The target is a Transcriptional regulator of the y4mF family from Nocardia farcinica, and the binder is a small helical protein. The chemical problem is a mixed surface. Part of the target site is crowded with arginine and lysine, which call for acidic partners, while nearby lie greasy patches of leucine, valine and alanine, which call for nonpolar side chains. A binder must serve both at once. Every structure and every effect described here is computed; nothing has been measured.

Target sequence: MTEWQHVGELTRQVAAELRVQRAALDWTQQDLAQRVGIPHDALARIEACGSSIDLDLLTRFAAVFALDPPDFLAAAIRNSEQRLRDGNLYLPDGSLDPVQVSVAPPSKEHLAMLRATREERKRQRGE

Starting binder sequence: SPSLEQRLANALDDFIDAAERSDSPAGRERMERVAVKIRRILRKIGNPDLEAFFNRMLAEARRTPPKDVEKYLLQSQMELKVRYALAVVRRRQ

Here is the predicted structure of the unmutated complex.
């Protein structure tokens, strides 16, 4: 029995990449949906592999992560294949999966990004 | 209503705020109260590795001076969320 009766393998790989890439930026589904310009429930269906991803939407996802669409697709395929092959995962930025390797302290730029993301979330909560 | 993921993210933001003020008894008490809330969310998610990871975060937060704790928690809560994302992805593979 397959859980993917409405989507193919590439869509599943892209959906996985969306979840991992946004988490690596400390974004929730709501954060990504807002940045892409789609409803939260549409993104939730995509990440659950319940709907396909058209080419225009794929392009918007890639742009949000500062990638050209071919590079984004290549990363999604490679990272999914790596997850199946080794059990060791590489994040979209090329770093090792934090579950398996202690990460270095964040750079000053990364720390600033994390702070900014958190402040935006708090503002959206009405704080 | 917010998803478990959104509830976790909100609670982690509250945890960082409380940990930054944990040099007072009131701040310490709030940090511990929010930690209970986070554990409840993680139990609903049902992944023991995430619970274990958060228990380590909490232990470290307790012994980190408040002036340093925000940097540690910003990084570690992102790592917790990445571990959650990977757990979801692996279950669907």
């Amino acid at each position: 029995m397959t859980e993917w009766q409405h989507v193919g393998e590439l869509t599943r790989q892209v959906a996985a990449e969306l979840r991992v890439q946004r988490a690596a930026l400390d974004w929730t589904q709501q954060d990504l949906a807002q940045r892409v310009g789609i409803p939260h429930d549409a993104l939730a269906r995509i990440e659950a592999c319940g709907s396909s991803i058209d080419l225009d939407l794929l392009t918007r996802f890639a742009a949000v992560f500062a990638l050209d669409p071919p590079d984004f697709l290549a990363a999604a395929i490679r990272n999914s294949e790596q997850r199946l092959r080794d059990g060791n995962l590489y994040l979209p930025d090329g770093s090792l999966d934090p579950v398996q390797v202690s990460v270095a302290p964040p750079s000053k730029e990364h720390l600033a990004m994390l702070r900014a993301t958190r402040e935006e979330r708090k503002r959206q909560r009405g704080e | 209503s917010p998803s478990l993921e959104q509830r976790l993210a909100n609670a982690l933001d509250d945890f960082i705020d409380a940990a930054e003020r944990s040099d007072s008894p009131a701040g310490r008490e709030r940090m511990e109260r929010v930690a209970v809330k986070i554990r409840r969310i993680l139990r609903k998610i049902g992944n023991p590795d995430l619970e274990a990871f958060f228990n380590r975060m909490l232990a470290e937060a307790r012994r980190t001076p408040p002036k340093d704790v925000e940097k540690y928690l910003l990084q570690s809560q992102m790592e917790l969320k990445v571990r959650y994302a990977l757990a979801v992805v692996r279950r669907r593979q």

Four helices make up the binder. The first faces much of the target's positive charge, through residues such as Asp14, near the target's Arg125, and Asp17, near the target's Arg118 and Lys122. The fourth runs across the greasier ground, where binder Leu74 meets the target's Leu111 and Leu114. Each trial below alters the baseline, meaning the best design so far, which at first is the starting binder.

Trial 1 makes the replacements Q75T + E79A, both on the fourth helix, and the pair is computed to be strongly unfavorable. In the baseline, Gln75 rests against the target's Pro106 and Glu79 lightly meets Val103. The variant's predicted placement is too uncertain to read new contacts from. Both replacements shorten a polar side chain, which may cost reach, but the pair cannot be separated. The baseline stays unchanged.

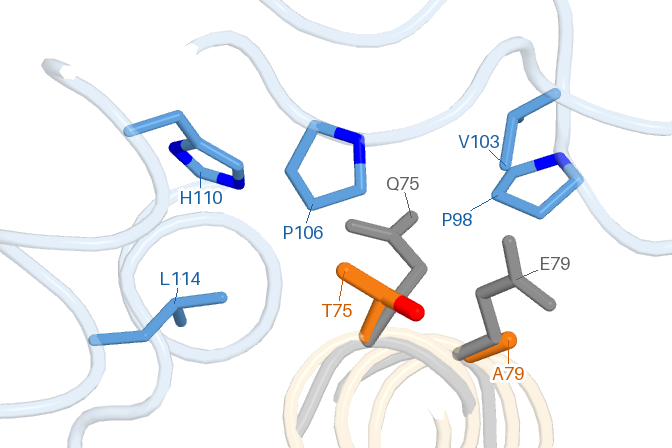
Q75T + E79A laid onto the earlier design's pose, with the old side chains in gray, the new ones in orange and target residues including Val103, Pro106 and Leu114 in blue. These views use one predicted model apiece and draw its polar contacts as dashes; the text counts only contacts that most of the models share.

Trial 2 tests A85Q alone, also on the fourth helix. It scores far above the baseline in the prediction and becomes the new baseline. Ala85 sits against the target's Arg19 and Val20; Gln85 hydrogen-bonds to Arg19 and also lies against Ala23. The likely benefit is a longer, polar side chain that can engage the arginine without adding charge. The gain comes even though binder Glu5 loses its salt bridge with Arg19 and binder Gln6 its hydrogen bond to Thr28.

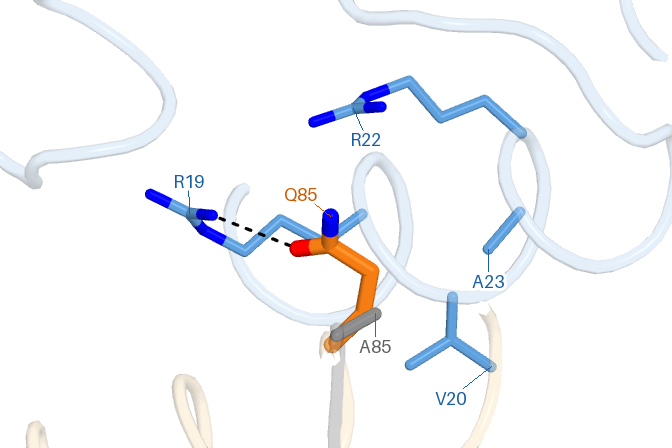
A85Q beside the target's Arg19, Val20, Arg22 and Ala23.

In trial 3, R83M + R92I changes two arginines of the fourth helix, and the result scores below the baseline, which is kept. Arg83 lies against the target's Asp97, whereas Met83 moves to Leu96. Arg92 touches Ala48 with the like-charged Arg19 close by; Ile92 touches Cys49 instead. Giving up a positive charge beside Asp97 may hurt, though the two replacements are not isolated. Contacts made by binder Phe53, Met78 and Gln93 also disappear.

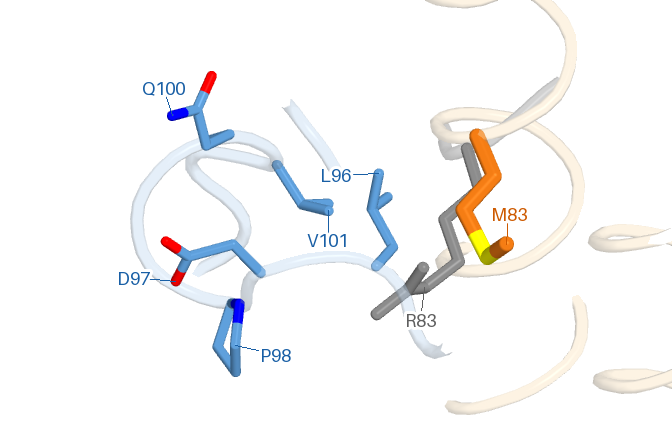
R83M near the target's Leu96, Asp97, Pro98, Gln100 and Val101.

Trial 4 is V89E, a single replacement toward the end of the fourth helix, and it is computed to be strongly unfavorable, so the baseline holds. Val89 nestles against the target's Ala16, Arg19 and Arg83. Glu89 keeps only faint contact with Ala16 and Arg19, and no salt bridge forms despite the nearby arginines. A plausible reading is that a charged side chain left unpaired is a poor exchange for a compact nonpolar one.

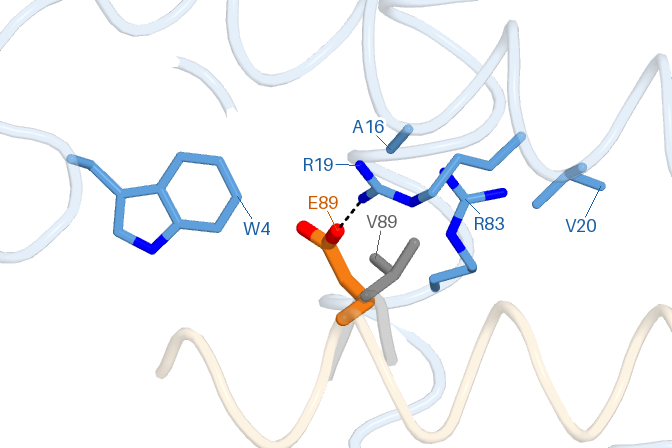
V89E with the target's Trp4, Ala16, Arg19, Val20 and Arg83.

Trial 5 joins R43K, on the second helix, to M78F, on the fourth. Together they score above the baseline and both are kept. Neither Arg43 nor Lys43 has a lasting contact with the target. Met78 touches Ala24, Asp26 and Leu114; Phe78 leaves Asp26 but reaches Ala24, Leu25, Val103, His110 and Leu114. The broader aromatic side chain probably fills this mostly nonpolar pocket better, although the pairing leaves some doubt. The binder also settles slightly differently, losing the salt bridge between its Glu5 and the target's Arg22.

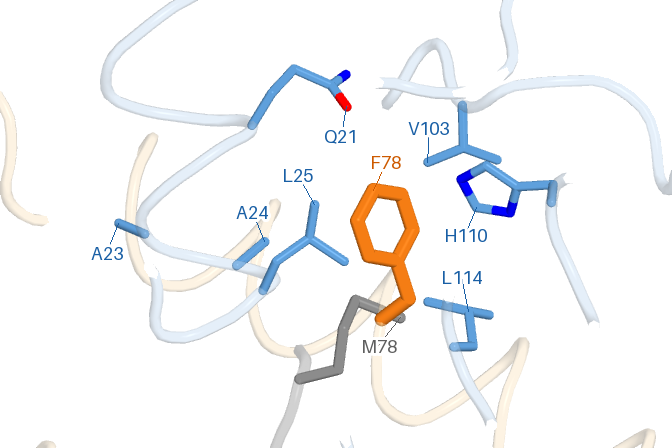
M78F among target residues including Ala24, Leu25, Val103, His110 and Leu114.

For trial 6 the replacements are E70Q + R92L, on the fourth helix, and the variant is computed to be unfavorable; the baseline remains. Glu70 forms a salt bridge with the target's Arg115, which Gln70 replaces with a hydrogen bond. Arg92 sits near the like-charged Arg19, and Leu92 only grazes it. Losing the negative charge opposite Arg115 may explain part of the drop, yet the shifted binder gains a salt bridge from its Asp13 to Arg118, so the balance is not simple.

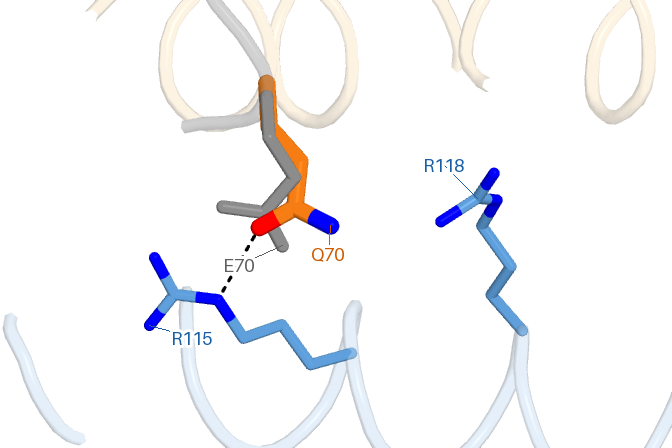
E70Q facing the target's Arg115 and Arg118.

Trial 7 pairs F78H with K81L, one helical turn apart on the fourth helix, and scores far below the baseline, which is retained. Phe78 fills the pocket formed by the target's Ala24, Leu25, Val103, His110 and Leu114, while Lys81 forms a salt bridge with Asp26. The variant's placement is not predicted reliably, so its contacts go unread. Histidine is more polar than phenylalanine, and leucine cannot pair with an acid; either loss could matter.

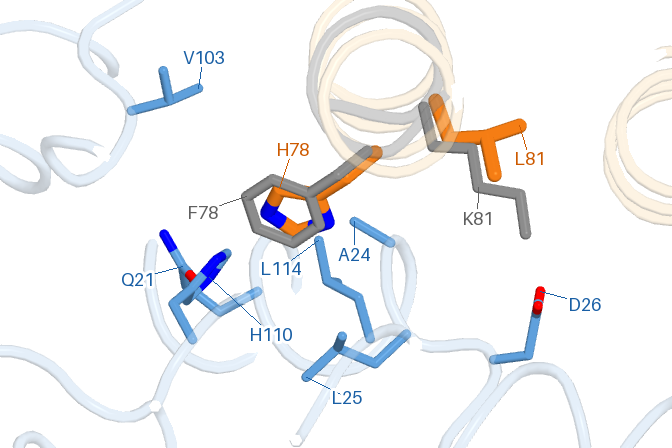
F78H + K81L laid onto the earlier design's pose, near target residues including Leu25, Asp26, His110 and Leu114.

Trial 8 examines Y84K by itself, on the fourth helix. The prediction is strongly unfavorable and the baseline does not change. Neither Tyr84 nor Lys84 holds a contact with the target, so the interface offers no direct explanation. The binder does move, and its Asp49, Leu74 and Val82 lose contacts with the target's Val99, Arg115 and Val101 respectively, but why the replacement causes this is unclear.

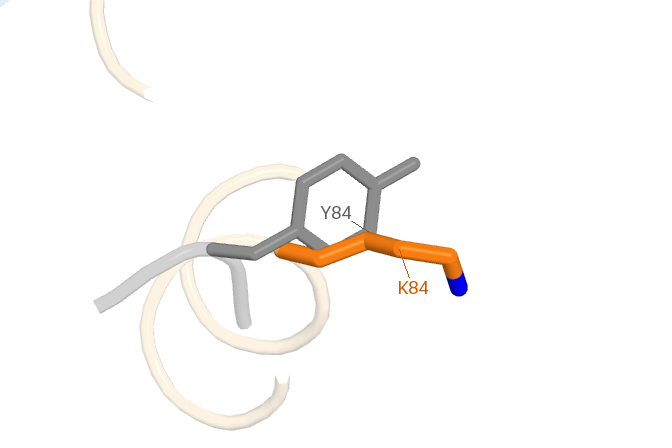
Y84K, with no target residue close enough to be drawn.

Trial 9 brings together D17F on the first helix and L74E on the fourth, and the pair is computed to be strongly unfavorable, leaving the baseline as it is. Asp17 makes salt bridges with the target's Arg118 and Lys122. Leu74 lies against Leu111, Leu114, Arg115 and Arg118. No trustworthy placement emerges for the variant. One replacement removes a negative charge facing two positive ones, and the other puts a charge against leucines; both are plausible costs.

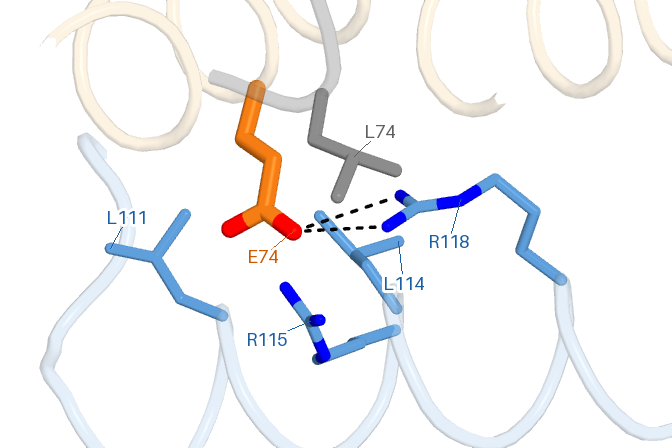
L74E beside the target's Leu111, Leu114, Arg115 and Arg118.

In trial 10, N47M, in a loop, accompanies Q85R, on the fourth helix. This variant scores far below the baseline, which stands. Asn47 has no stable target contact, and Met47 gains only a faint one with Gly87. Gln85 touches the target's Val20 and Ala23, while Arg85 keeps Ala23 alone. The added positive charge finds no acidic partner there, a possible reason for the loss, though Met47 may contribute.

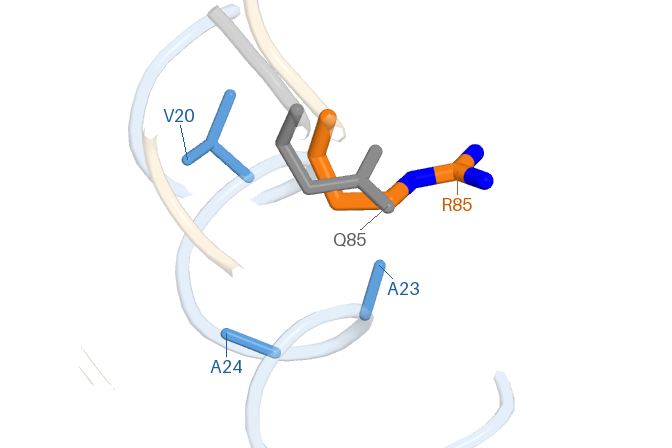
Q85R near the target's Val20, Ala23 and Ala24.

Trial 11 tries P48V, at the third helix, with E79V, on the fourth. It is computed to be strongly unfavorable, and the baseline is kept. Pro48 lightly meets the target's Tyr90 and Leu96, and Glu79 rests against Val103; neither valine holds a target contact. Because the whole binder is placed differently, the result cannot be assigned to either side chain.

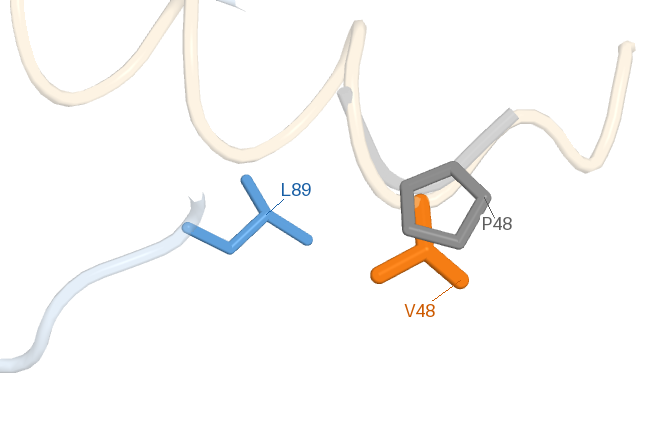
P48V, with the old binder laid onto the new pose, near the target's Leu89.

Trial 12 combines N47S, in the loop, and Y72F, on the fourth helix. The pair scores above the baseline, and both replacements join it. Asn47 has no stable contact, while Ser47 lightly meets the target's Gly87. Tyr72 also lacks one, but Phe72 lies against Val101, where a less polar aromatic ring seems a sensible match. Nearby, binder Pro48 now touches Gly87, and the backbones of binder Asp49 and Gly87 hydrogen-bond. Which replacement matters more is unknown.

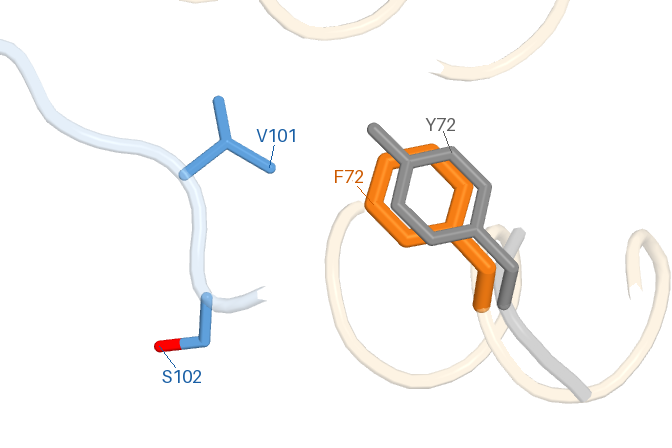
Y72F beside the target's Val101 and Ser102.

Trial 13 isolates D17Q on the first helix, and the outcome is computed to be strongly unfavorable; the baseline persists. Asp17 holds salt bridges with the target's Arg118 and Lys122, despite the like-charged Glu127 nearby. Gln17 retains only a slight touch on Arg118. Loss of the negative charge is the likely cause, and binder Pro48 and Asp49 also lose their contacts with Gly87.

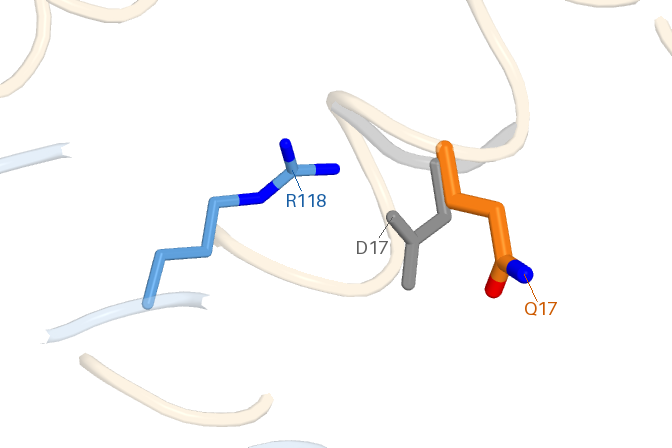
D17Q, with the old binder laid onto the new pose, near the target's Arg118.

Trial 14 carries F53Q on the third helix and F78A on the fourth, and it scores far below the baseline, which is unaltered. Phe53 sits against the target's Val99 and Val101; Gln53 only brushes Asp86. Phe78 covers Ala24, Leu25, His110 and Leu114, whereas Ala78 meets just Val20 and Ala24. Two large nonpolar surfaces are given up together, which probably weakens the predicted interface, but their shares cannot be divided.

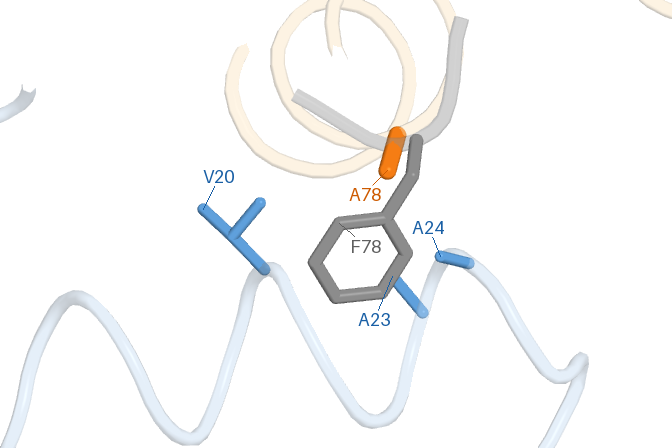
F78A, with the old binder laid onto the new pose, near the target's Val20, Ala23 and Ala24.

Trial 15 sets I16Q, on the first helix, beside F72M, on the fourth, and the combination is computed to be strongly unfavorable. The baseline is retained. Gln16 still rests against the target's Arg118, as Ile16 does, but Met72 loses the contact that Phe72 makes with Val101. That lost nonpolar contact may contribute. The binder also shifts, and its Glu20 gives up a salt bridge with Arg118.

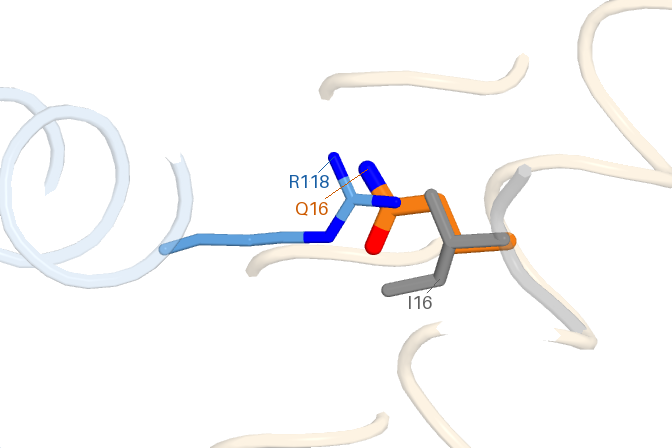
I16Q, with the old binder laid onto the new pose, near the target's Arg118.

Trial 16 introduces L74N + V82T on the fourth helix, and the pair scores far below the baseline, which remains in place. Leu74 lies against the target's Leu114, Arg115 and Arg118, and Val82 against Val20. The variant has no dependable predicted placement. Both replacements make nonpolar positions polar, a likely mismatch with Leu114 and Val20, although neither is tested alone.

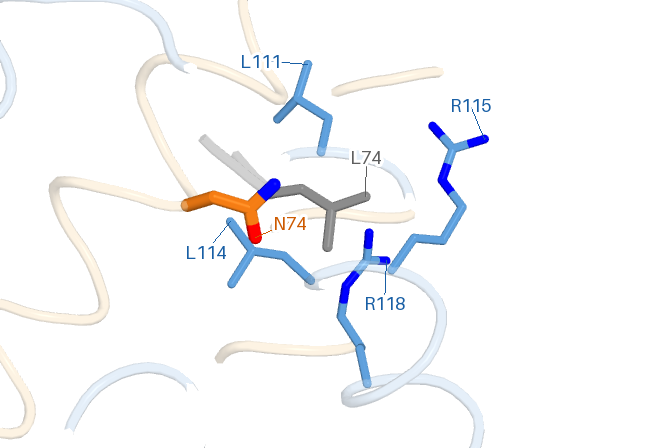
L74N beside the target's Leu111, Leu114, Arg115 and Arg118.

Trial 17 joins N10Y on the first helix to E60K on the third, and the prediction is essentially level with the baseline, which is kept. The backbone of residue 10 hydrogen-bonds to the target's Arg125 either way, while Tyr10 adds contact with Arg121. Glu60 rests against Val103; Lys60 touches Val101 and Val103 only faintly. A small gain and a small loss may cancel.

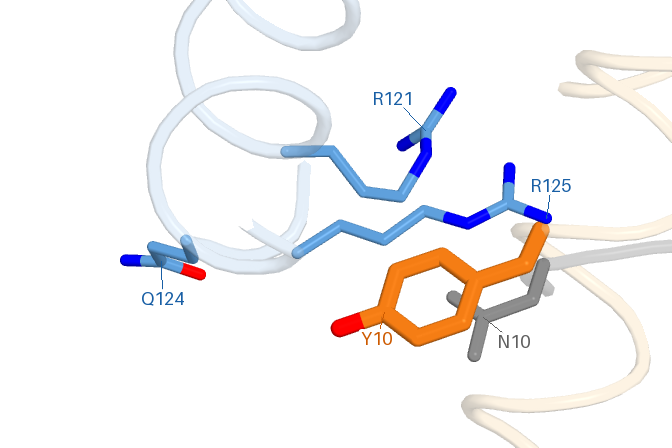
N10Y near the target's Arg121, Gln124 and Arg125.

The overall best is therefore the baseline reached in trial 12. It carries R43K, N47S, Y72F, M78F and A85Q, and is predicted to be far better than the starting binder.

Final binder sequence: SPSLEQRLANALDDFIDAAERSDSPAGRERMERVAVKIRRILKKIGSPDLEAFFNRMLAEARRTPPKDVEKFLLQSQFELKVRYQLAVVRRRQ

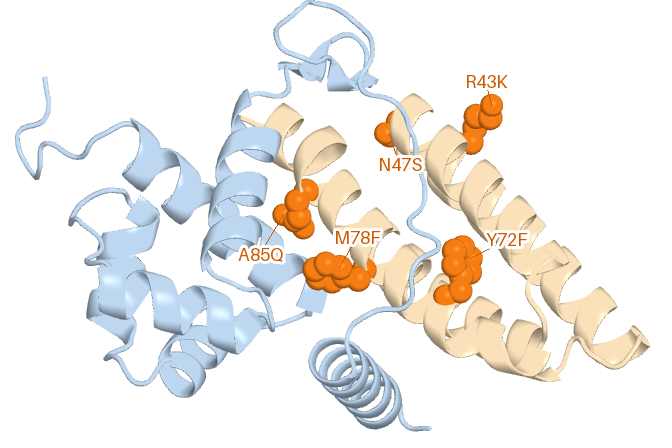
The whole final complex, with the target in pale blue, the binder in pale orange and the side chains that differ from the start as orange spheres.

Taken together, the predictions favor a binder that divides its chemistry between two faces. Toward the target's arginines and lysine, the first helix needs acids. Asp17 has the clearest support, since the neutral D17Q fails alone and D17F fails in a pair. Asp13, Asp14 and Glu20 make similar salt bridges but are never replaced. Glu70 plays the same part on the fourth helix, with support only from a paired trial.

Toward the greasy ground, the fourth helix favors nonpolar side chains: a large aromatic at 78, phenylalanine at 72, leucine at 74 and valine at 82. Phe53 on the third helix serves the target's Val99 and Val101. All of these rest on paired trials, so their individual weights are uncertain. Position 85 favors glutamine, which clearly beats alanine alone, while arginine there fares badly in a pair. Gln75 and Glu79 appear worth keeping, again on paired evidence, as do Arg83 and Lys81, which lie near the target's acidic Asp97 and Asp26.

What to avoid is a charge without a partner, as V89E suggests on its own, polar side chains among the target's leucines and valines, and the loss of acids that face its basic residues. Tyr84 is also best left alone, though its contacts do not say why. Position 10 looks more tolerant, since tyrosine paired with E60K changes little.